# Shaping a minibinder against a YbjN domain-containing protein

Target, a YbjN domain-containing protein: MSIDPSSLPRSTFVPAAPVVKPSADLINQVLDELQVNHFTDEEGDICAPWDGFRVYFMLRGDKQEIFTVRMFLDRAFDPADRPRMLELLDEWHRQFFWPKVYTHEHEEQLRLIGEAQLDCEPGINRELFVFTTRAWISTCISFANWITEQYGPEDKPATDGEA

Starting minibinder: SSIDKVIEMLKKLIEKANEQDKGQYQLLIEKLEKVENKDDLRKILKIVEQVKKNTEDKEELQEIIRILEEILRQ

Backbone model:
């Protein structure tokens, strides 16, 4: 007999502190407060790019209740490296809470996608939302740095300022 | 082409940009390299306008905007 994951009761408790519902406007406000450069792209997604990676901020789920931070590393890897990459990702997950990172293979390229999600169906305290957003951006930066250290730089810069 | 000139302007900005500005300019270059029609370019222009608000390179981004607007008028 298996245990039904949905068997746990839902709380009817009303929170004592004010909460907010995440929205695109709230995300934009928080990114402004954190001084994170961002823009809304042609598909309507909020994107914050850095050198070598970009982070998207999304609301997913049927009620747009799932706050999702998704990181894409710009660098592609050789699919033959997947076994080594999986060992490195296992090492990452043993040491750090976020992001979870997984591989995606498309058109003979191996890409890395990092994610963190929070179910905000009950609402979320605004200070916690700001703190969480900052923490998730910070750990995405840390992963990008860490994986680059494992593989070395993708491309060399131009030598001595000459092209 | 005028698009190639914008790409070269962005590459020059990258040379001295901070990490976030580099990311923004690199993404713009990627999008410009994939432009197939004027609708693509209109969408990119909207992104350039947002990037200008976030960057210290406002004069250079304004010149890029002017060039893209001229292409769209042709």
């Amino acid at each position: 007999m298996s245990i039904d994951p949905s068997s746990l009761p839902r709380s009817t408790f009303v929170p004592a502190a004010p909460v907010v519902k995440p929205s695109a406007d709230l995300i934009n406000q928080v990114l402004d407060e954190l001084q994170v450069n961002h823009f809304t792209d042609e598909e309507g997604d909020i994107c914050a790019p850095w050198d070598g990676f970009r982070v998207y901020f999304m609301l997913r789920g049927d009620k747009q209740e799932i706050f999702t931070v998704r990181m894409f590393l710009d660098r592609a890897f050789d699919p033959a490296d997947r076994p080594r990459m999986l060992e490195l990702l296992d090492e990452w997950h043993r040491q750090f809470f976020w992001p979870k990172v997984y591989t995606h293979e498309h058109e003979e390229q191996l890409r890395l996608i990092g994610e963190a999600q929070l179910d905000c169906e009950p609402g979320i305290n605004r200070e916690l939302f700001v703190f969480t957003t900052r923490a998730w951006i910070s750990t995405c930066i840390s992963f990008a740095n860490w994986i680059t250290e494992q593989y070395g730089p993708e491309d060399k810069p131009a030598t001595d300022g000459e092209a | 082409s005028s698009i190639d000139k914008v790409i070269e302007m962005l590459k020059k900005l990258i040379e001295k940009a901070n990490e976030q500005d580099k990311g923004q300019y690199q993404l713009l270059i990627e999008k410009l390299e994939k432009v197939e029609n004027k609708d693509d370019l209109r969408k990119i222009l909207k992104i350039v306008e947002q990037v200008k608000k976030n960057t210290e390179d406002k004069e250079e981004l304004q010149e890029i905007i002017r060039i893209l607007e001229e292409i769209l008028r042709q």

All structures and binding outcomes here are computer predictions, not measurements.

## Around target Phe39

Problem: Binder Gln50, in helix 3, rests against target Phe39 and hydrogen-bonds to the backbone of target Thr40. What does p.Gln50His do?

Solution: It is predicted to weaken binding greatly, so the starting design remains the baseline. The mutant has no reliable placement; perhaps a rigid ring cannot reproduce glutamine's hydrogen bond.

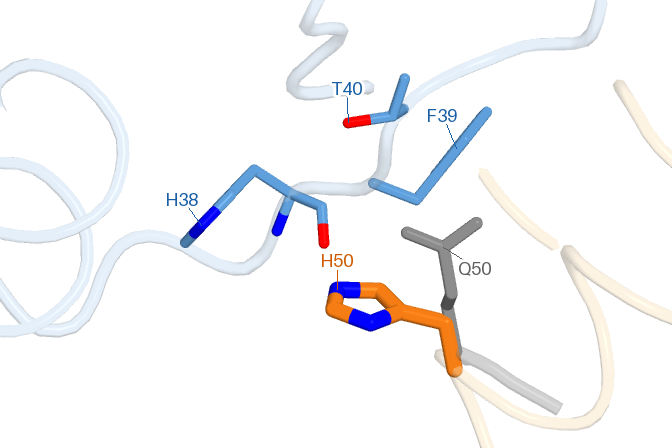
Here p.Gln50His is overlaid on the baseline pose, with the old side chain gray, the new one orange, and target His38, Phe39 and Thr40 blue. These views use one predicted model apiece and draw its polar contacts as dashes; some don't hold up in repeat predictions, and the text doesn't count them.

Problem: Binder Leu27, in helix 2, also touches target Phe39. How does p.Leu27Val fare?

Solution: The calculation strongly favors it, and it becomes the baseline. Valine keeps Phe39 and adds target Pro49 and Arg54, suggesting that a shorter hydrophobic side chain lets the helix settle closer.

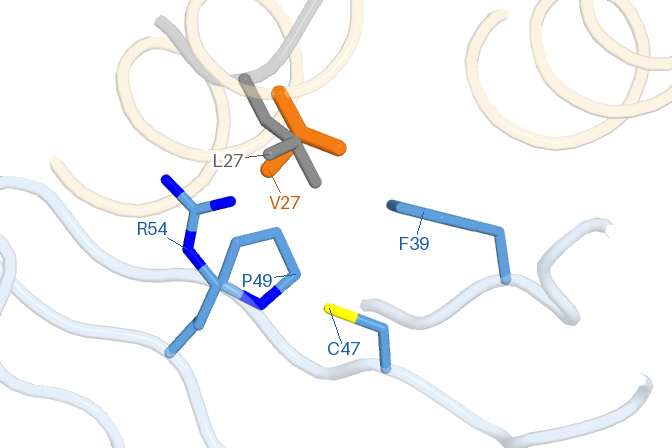
The replacement p.Leu27Val beside target Phe39, Pro49 and Arg54.

Problem: Binder Gln50 now lies against target Phe39 and Thr40, its hydrogen bond intact. What about the shorter amide of p.Gln50Asn?

Solution: This is predicted to be very damaging. The docking becomes uncertain, possibly because asparagine cannot reach the Thr40 backbone.

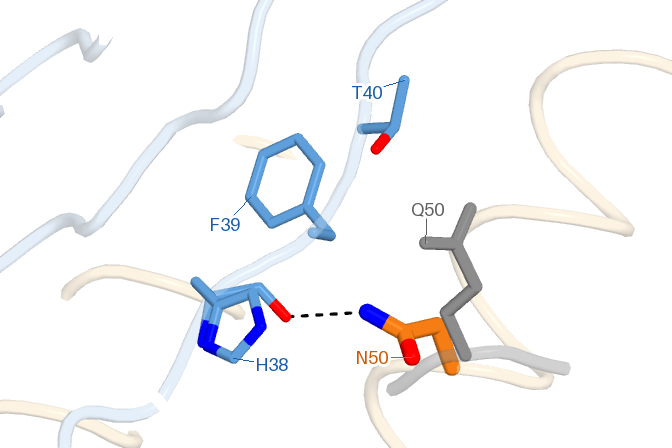
The replacement p.Gln50Asn near target His38, Phe39 and Thr40.

## Around target Asn37 and Pro49

Problem: Binder Gln24, in helix 2, leans on target Pro49. What if p.Gln24Ile accompanies p.Gln50Asn, at the Phe39 and Thr40 contact?

Solution: The pair is strongly disfavored by the calculation and yields no dependable complex. Since p.Gln50Asn does that alone, we learn little about isoleucine.

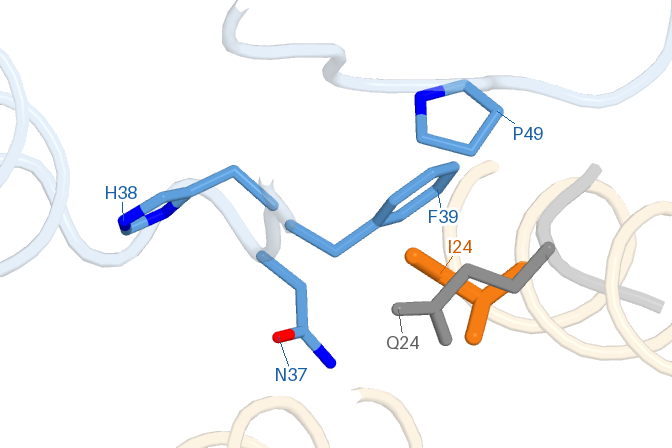
The replacement p.Gln24Ile near target Asn37, Phe39 and Pro49.

Problem: Binder Gln20, in helix 2, lies against target Asn37 and Trp50 and hydrogen-bonds to the Asn37 backbone. What follows from p.Gln20Glu?

Solution: Predicted binding weakens sharply, and the binder's position is unresolved. Glutamate has a similar shape, but probably suffers from being unable to donate a hydrogen bond and from bringing negative charge near target Asp51.

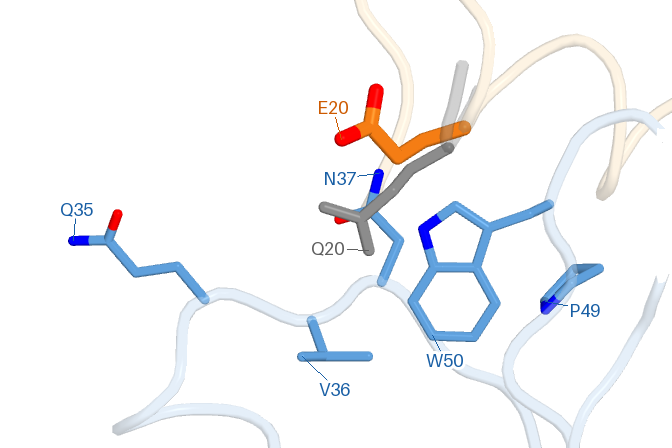
The replacement p.Gln20Glu beside target Val36, Asn37 and Trp50.

Problem: Binder Gly23, in helix 2, just grazes target Pro49, Trp50 and Asp51. What would you expect of p.Gly23Lys?

Solution: The calculation heavily disfavors it and finds no convincing arrangement. Lysine could in principle pair with Asp51, but there is probably too little room for it.

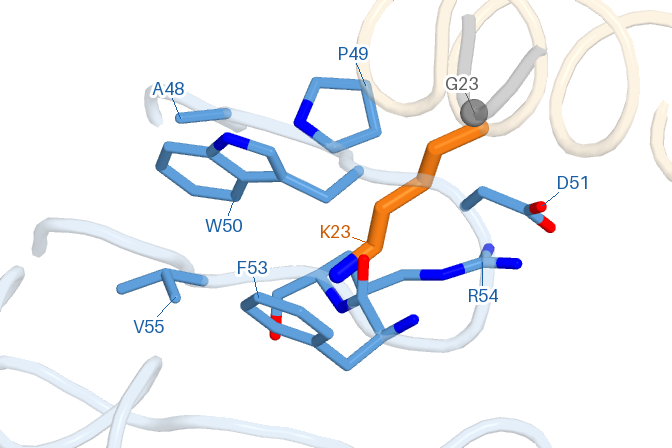
The replacement p.Gly23Lys overlaid on the baseline pose, by target Pro49, Trp50, Asp51 and Arg54.

Problem: Binder Gln24 still leans on target Pro49. What happens with p.Gln24Ala?

Solution: It is predicted to strengthen binding and joins the baseline. Alanine only brushes Pro49, and a backbone hydrogen bond between binder Asn54 and target Asn37 disappears. The contacts do not explain the gain; alanine's preference for helices might.

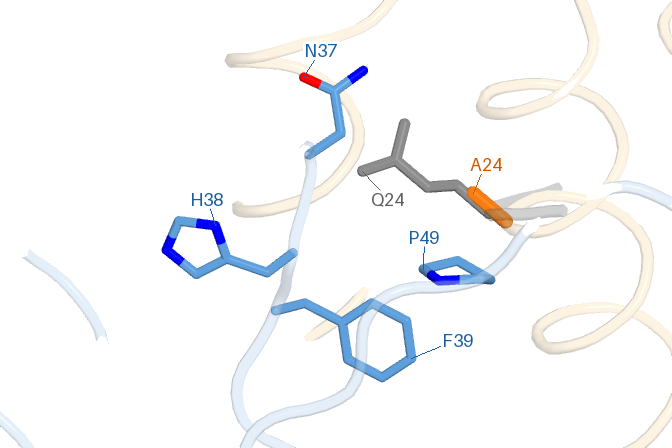
The replacement p.Gln24Ala near target Asn37, Phe39 and Pro49.

Problem: In helix 2, binder Gln20 engages target Asn37 and Trp50, while binder Lys22 touches target Asp51. How do p.Gln20Asn and p.Lys22Arg fare together?

Solution: They are predicted to be very damaging. Yet Asn20 keeps those partners and adds a hydrogen bond to the target Pro49 backbone, while Arg22 forms a salt bridge with Asp51. Other contacts appear too, although binder Ile47 loses target Asp41. The contacts do not account for so large a drop, and neither replacement can be singled out.

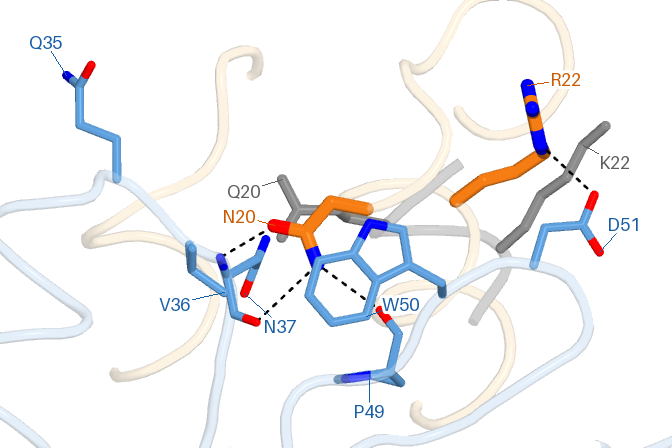
The replacements p.Gln20Asn and p.Lys22Arg by target Asn37, Pro49, Trp50 and Asp51.

Problem: Binder Gln26, also in helix 2, hydrogen-bonds to target Asp51, as Gln20 does to the target Asn37 backbone. What comes of p.Gln20Met with p.Gln26Met?

Solution: This mutant is predicted to weaken binding. Met20 shifts to target Val36 and Met26 rests on Asp51, with neither hydrogen bond retained. Binder Glu19 also loses its backbone bond to Asp51. These losses may outweigh gains such as a salt bridge from binder Lys22 to Asp51.

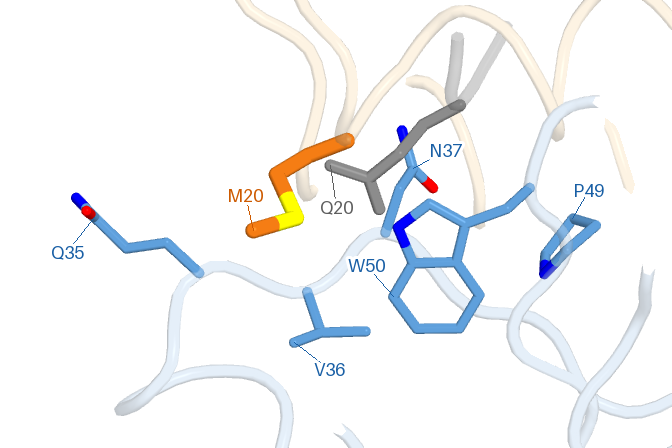
The replacement p.Gln20Met near target Val36, Asn37 and Trp50.

## The target's Phe39 strand and flanking acidic loops

Problem: Binder Lys31, in helix 2, forms a salt bridge with target Glu42. Binder Asn54, in helix 3, touches target Asn37 and hydrogen-bonds to the His38 backbone. What do p.Lys31Leu and p.Asn54Met do together?

Solution: The calculation strongly disfavors them, leaving the binding geometry in doubt. Neither hydrophobic side chain can supply the former polar interaction, so either or both could be responsible.

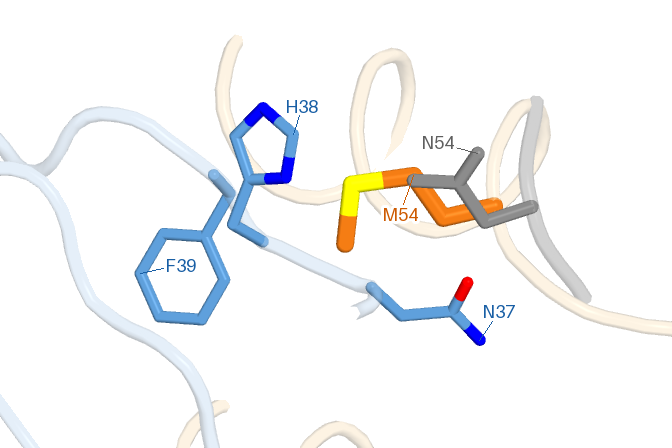
The replacement p.Asn54Met overlaid on the baseline pose, beside target Asn37, His38 and Phe39.

Problem: Binder Gln26 hydrogen-bonds to target Asp51. What does a positive charge bring in p.Gln26Lys?

Solution: It is predicted to be tolerated, with essentially no change, and is not carried forward. A salt bridge replaces the hydrogen bond; the cost of drawing the charges out of water may offset their attraction.

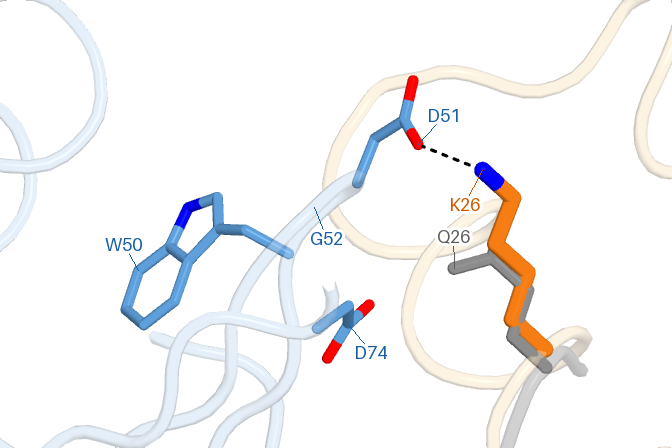
The replacement p.Gln26Lys near target Asp51, Gly52 and Asp74.

Problem: Binder Gln50 meets both the ring of target Phe39 and the Thr40 backbone. How does hydrophobic p.Gln50Leu compare?

Solution: Binding is predicted to weaken greatly, and no trustworthy pose emerges. Leucine could suit an aromatic neighbor, but its side chain cannot hydrogen-bond, which again suggests that the Thr40 bond matters.

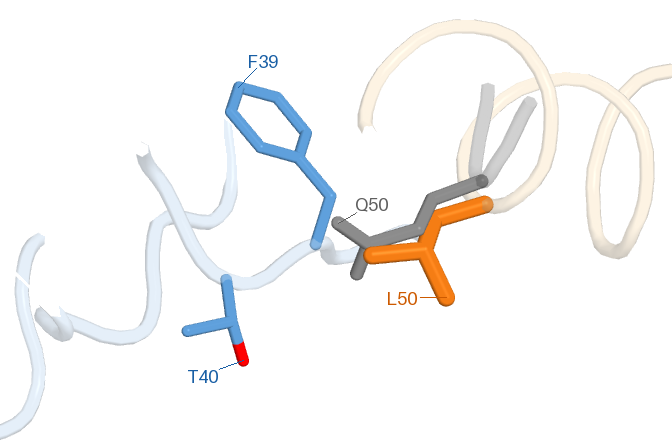
The replacement p.Gln50Leu beside target Phe39 and Thr40.

Problem: Binder Glu19, in helix 2, bonds backbone to backbone with target Asp51, their negative charges close together. Binder Leu68, in helix 4, has no lasting target contact. What results from p.Glu19Ser with p.Leu68Ile?

Solution: The pair is predicted to be advantageous, and both enter the baseline. Ser19 keeps the backbone bond and adds a hydrogen bond to the Asp51 backbone, while binder Lys22 gains a salt bridge with Asp51. Ile68 still makes no consistent contact. Relief of repulsion is a plausible reason, though serine is not tested alone.

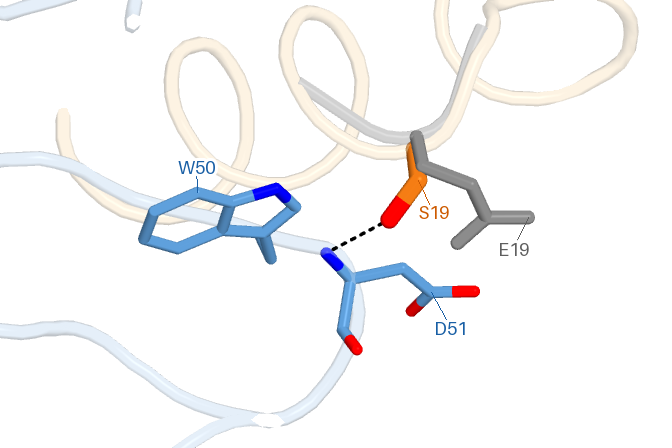
The replacement p.Glu19Ser beside target Trp50 and Asp51.

Problem: Binder Glu30, in helix 2, forms a salt bridge with target Arg54, and binder Lys43, in helix 3, lies against target Glu42. What about p.Glu30Gln with p.Lys43Val?

Solution: This mutant is heavily disfavored by the calculation. Gln30 holds Arg54 by a hydrogen bond, Val43 still touches Glu42, and binder Ile47 loses target Asp41. The loss of complementary charges is a likely cause, though each replacement's share is unknown.

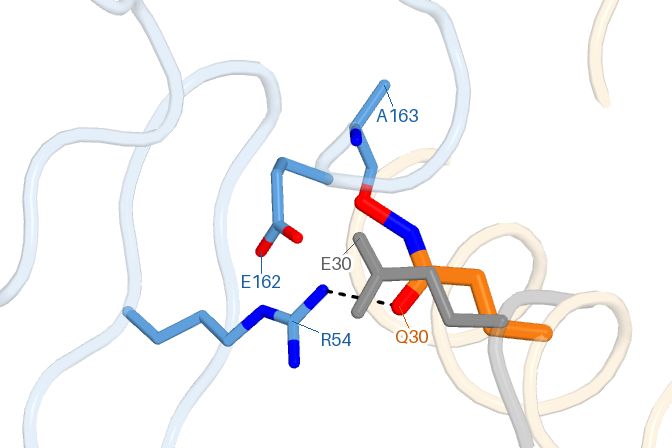
The replacement p.Glu30Gln near target Arg54, Glu162 and Ala163.

Problem: Suppose only binder Lys43, against target Glu42, changes. How does p.Lys43Leu fare?

Solution: It is predicted to weaken binding. Leucine maintains the contact, so lysine's positive charge probably contributes near this acidic loop even without a salt bridge.

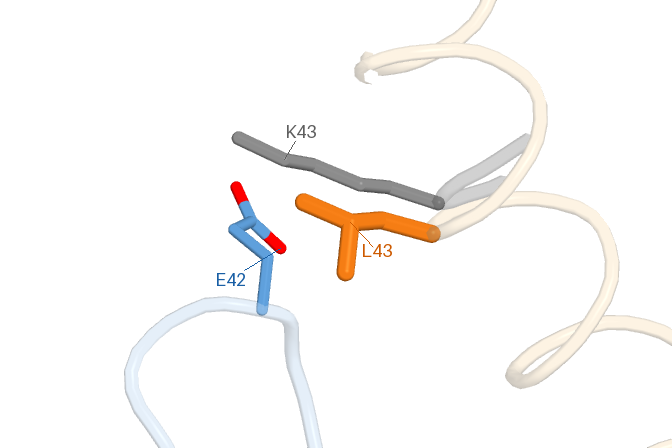
The replacement p.Lys43Leu beside target Glu42.

Problem: Binder Gln50 still sits on target Phe39 and bonds to the Thr40 backbone. What does a longer hydrogen-bond donor do in p.Gln50Arg?

Solution: It is predicted to be highly damaging. Arginine keeps Phe39, hydrogen-bonds to target His38 and forms a salt bridge with target Asp32, but it leaves Thr40, and binder Ile47 loses target Asp41. The new partners apparently cannot compensate.

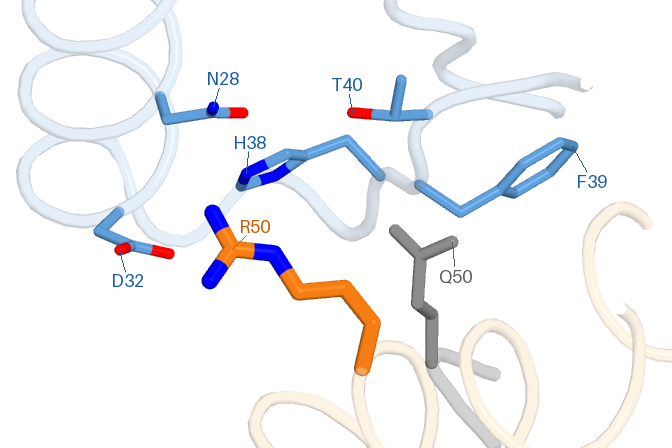
The replacement p.Gln50Arg among target Asp32, His38, Phe39 and Thr40.

## The whole interface

The best design carries p.Glu19Ser, p.Gln24Ala, p.Leu27Val and p.Leu68Ile. The calculation strongly favors it over the start and models its interface with confidence.

Final minibinder: SSIDKVIEMLKKLIEKANSQDKGAYQVLIEKLEKVENKDDLRKILKIVEQVKKNTEDKEELQEIIRIIEEILRQ

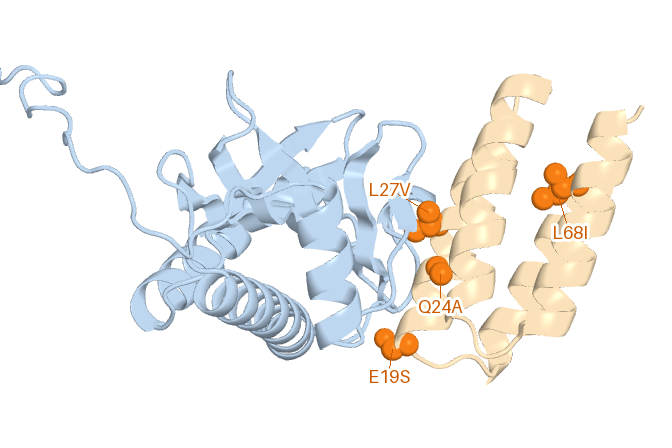
The final complex, with the target pale blue, the binder pale orange and side chains that differ from the start as orange spheres.

What does this target want? The predictions favor a hydrophobic center, with compact binder Val27 and Ile47 on target Phe39, flanked by glutamines at binder positions 20 and 50 that reach the target backbone at Asn37 and Thr40. They favor small residues at binder positions 23 and 24, facing target Pro49. At the edges, the preferred design sets neutral Ser19 and positive Lys22 by target Asp51, Glu30 by target Arg54, Lys31 and Lys43 by target Glu42, and Asn54 by target Asn37, although several of these are tested only in pairs.

The predictions argue against replacing Gln20 or Gln50, adding bulk at Gly23, or removing complementary charges. An extra salt bridge, by itself, is no assurance of stronger predicted binding.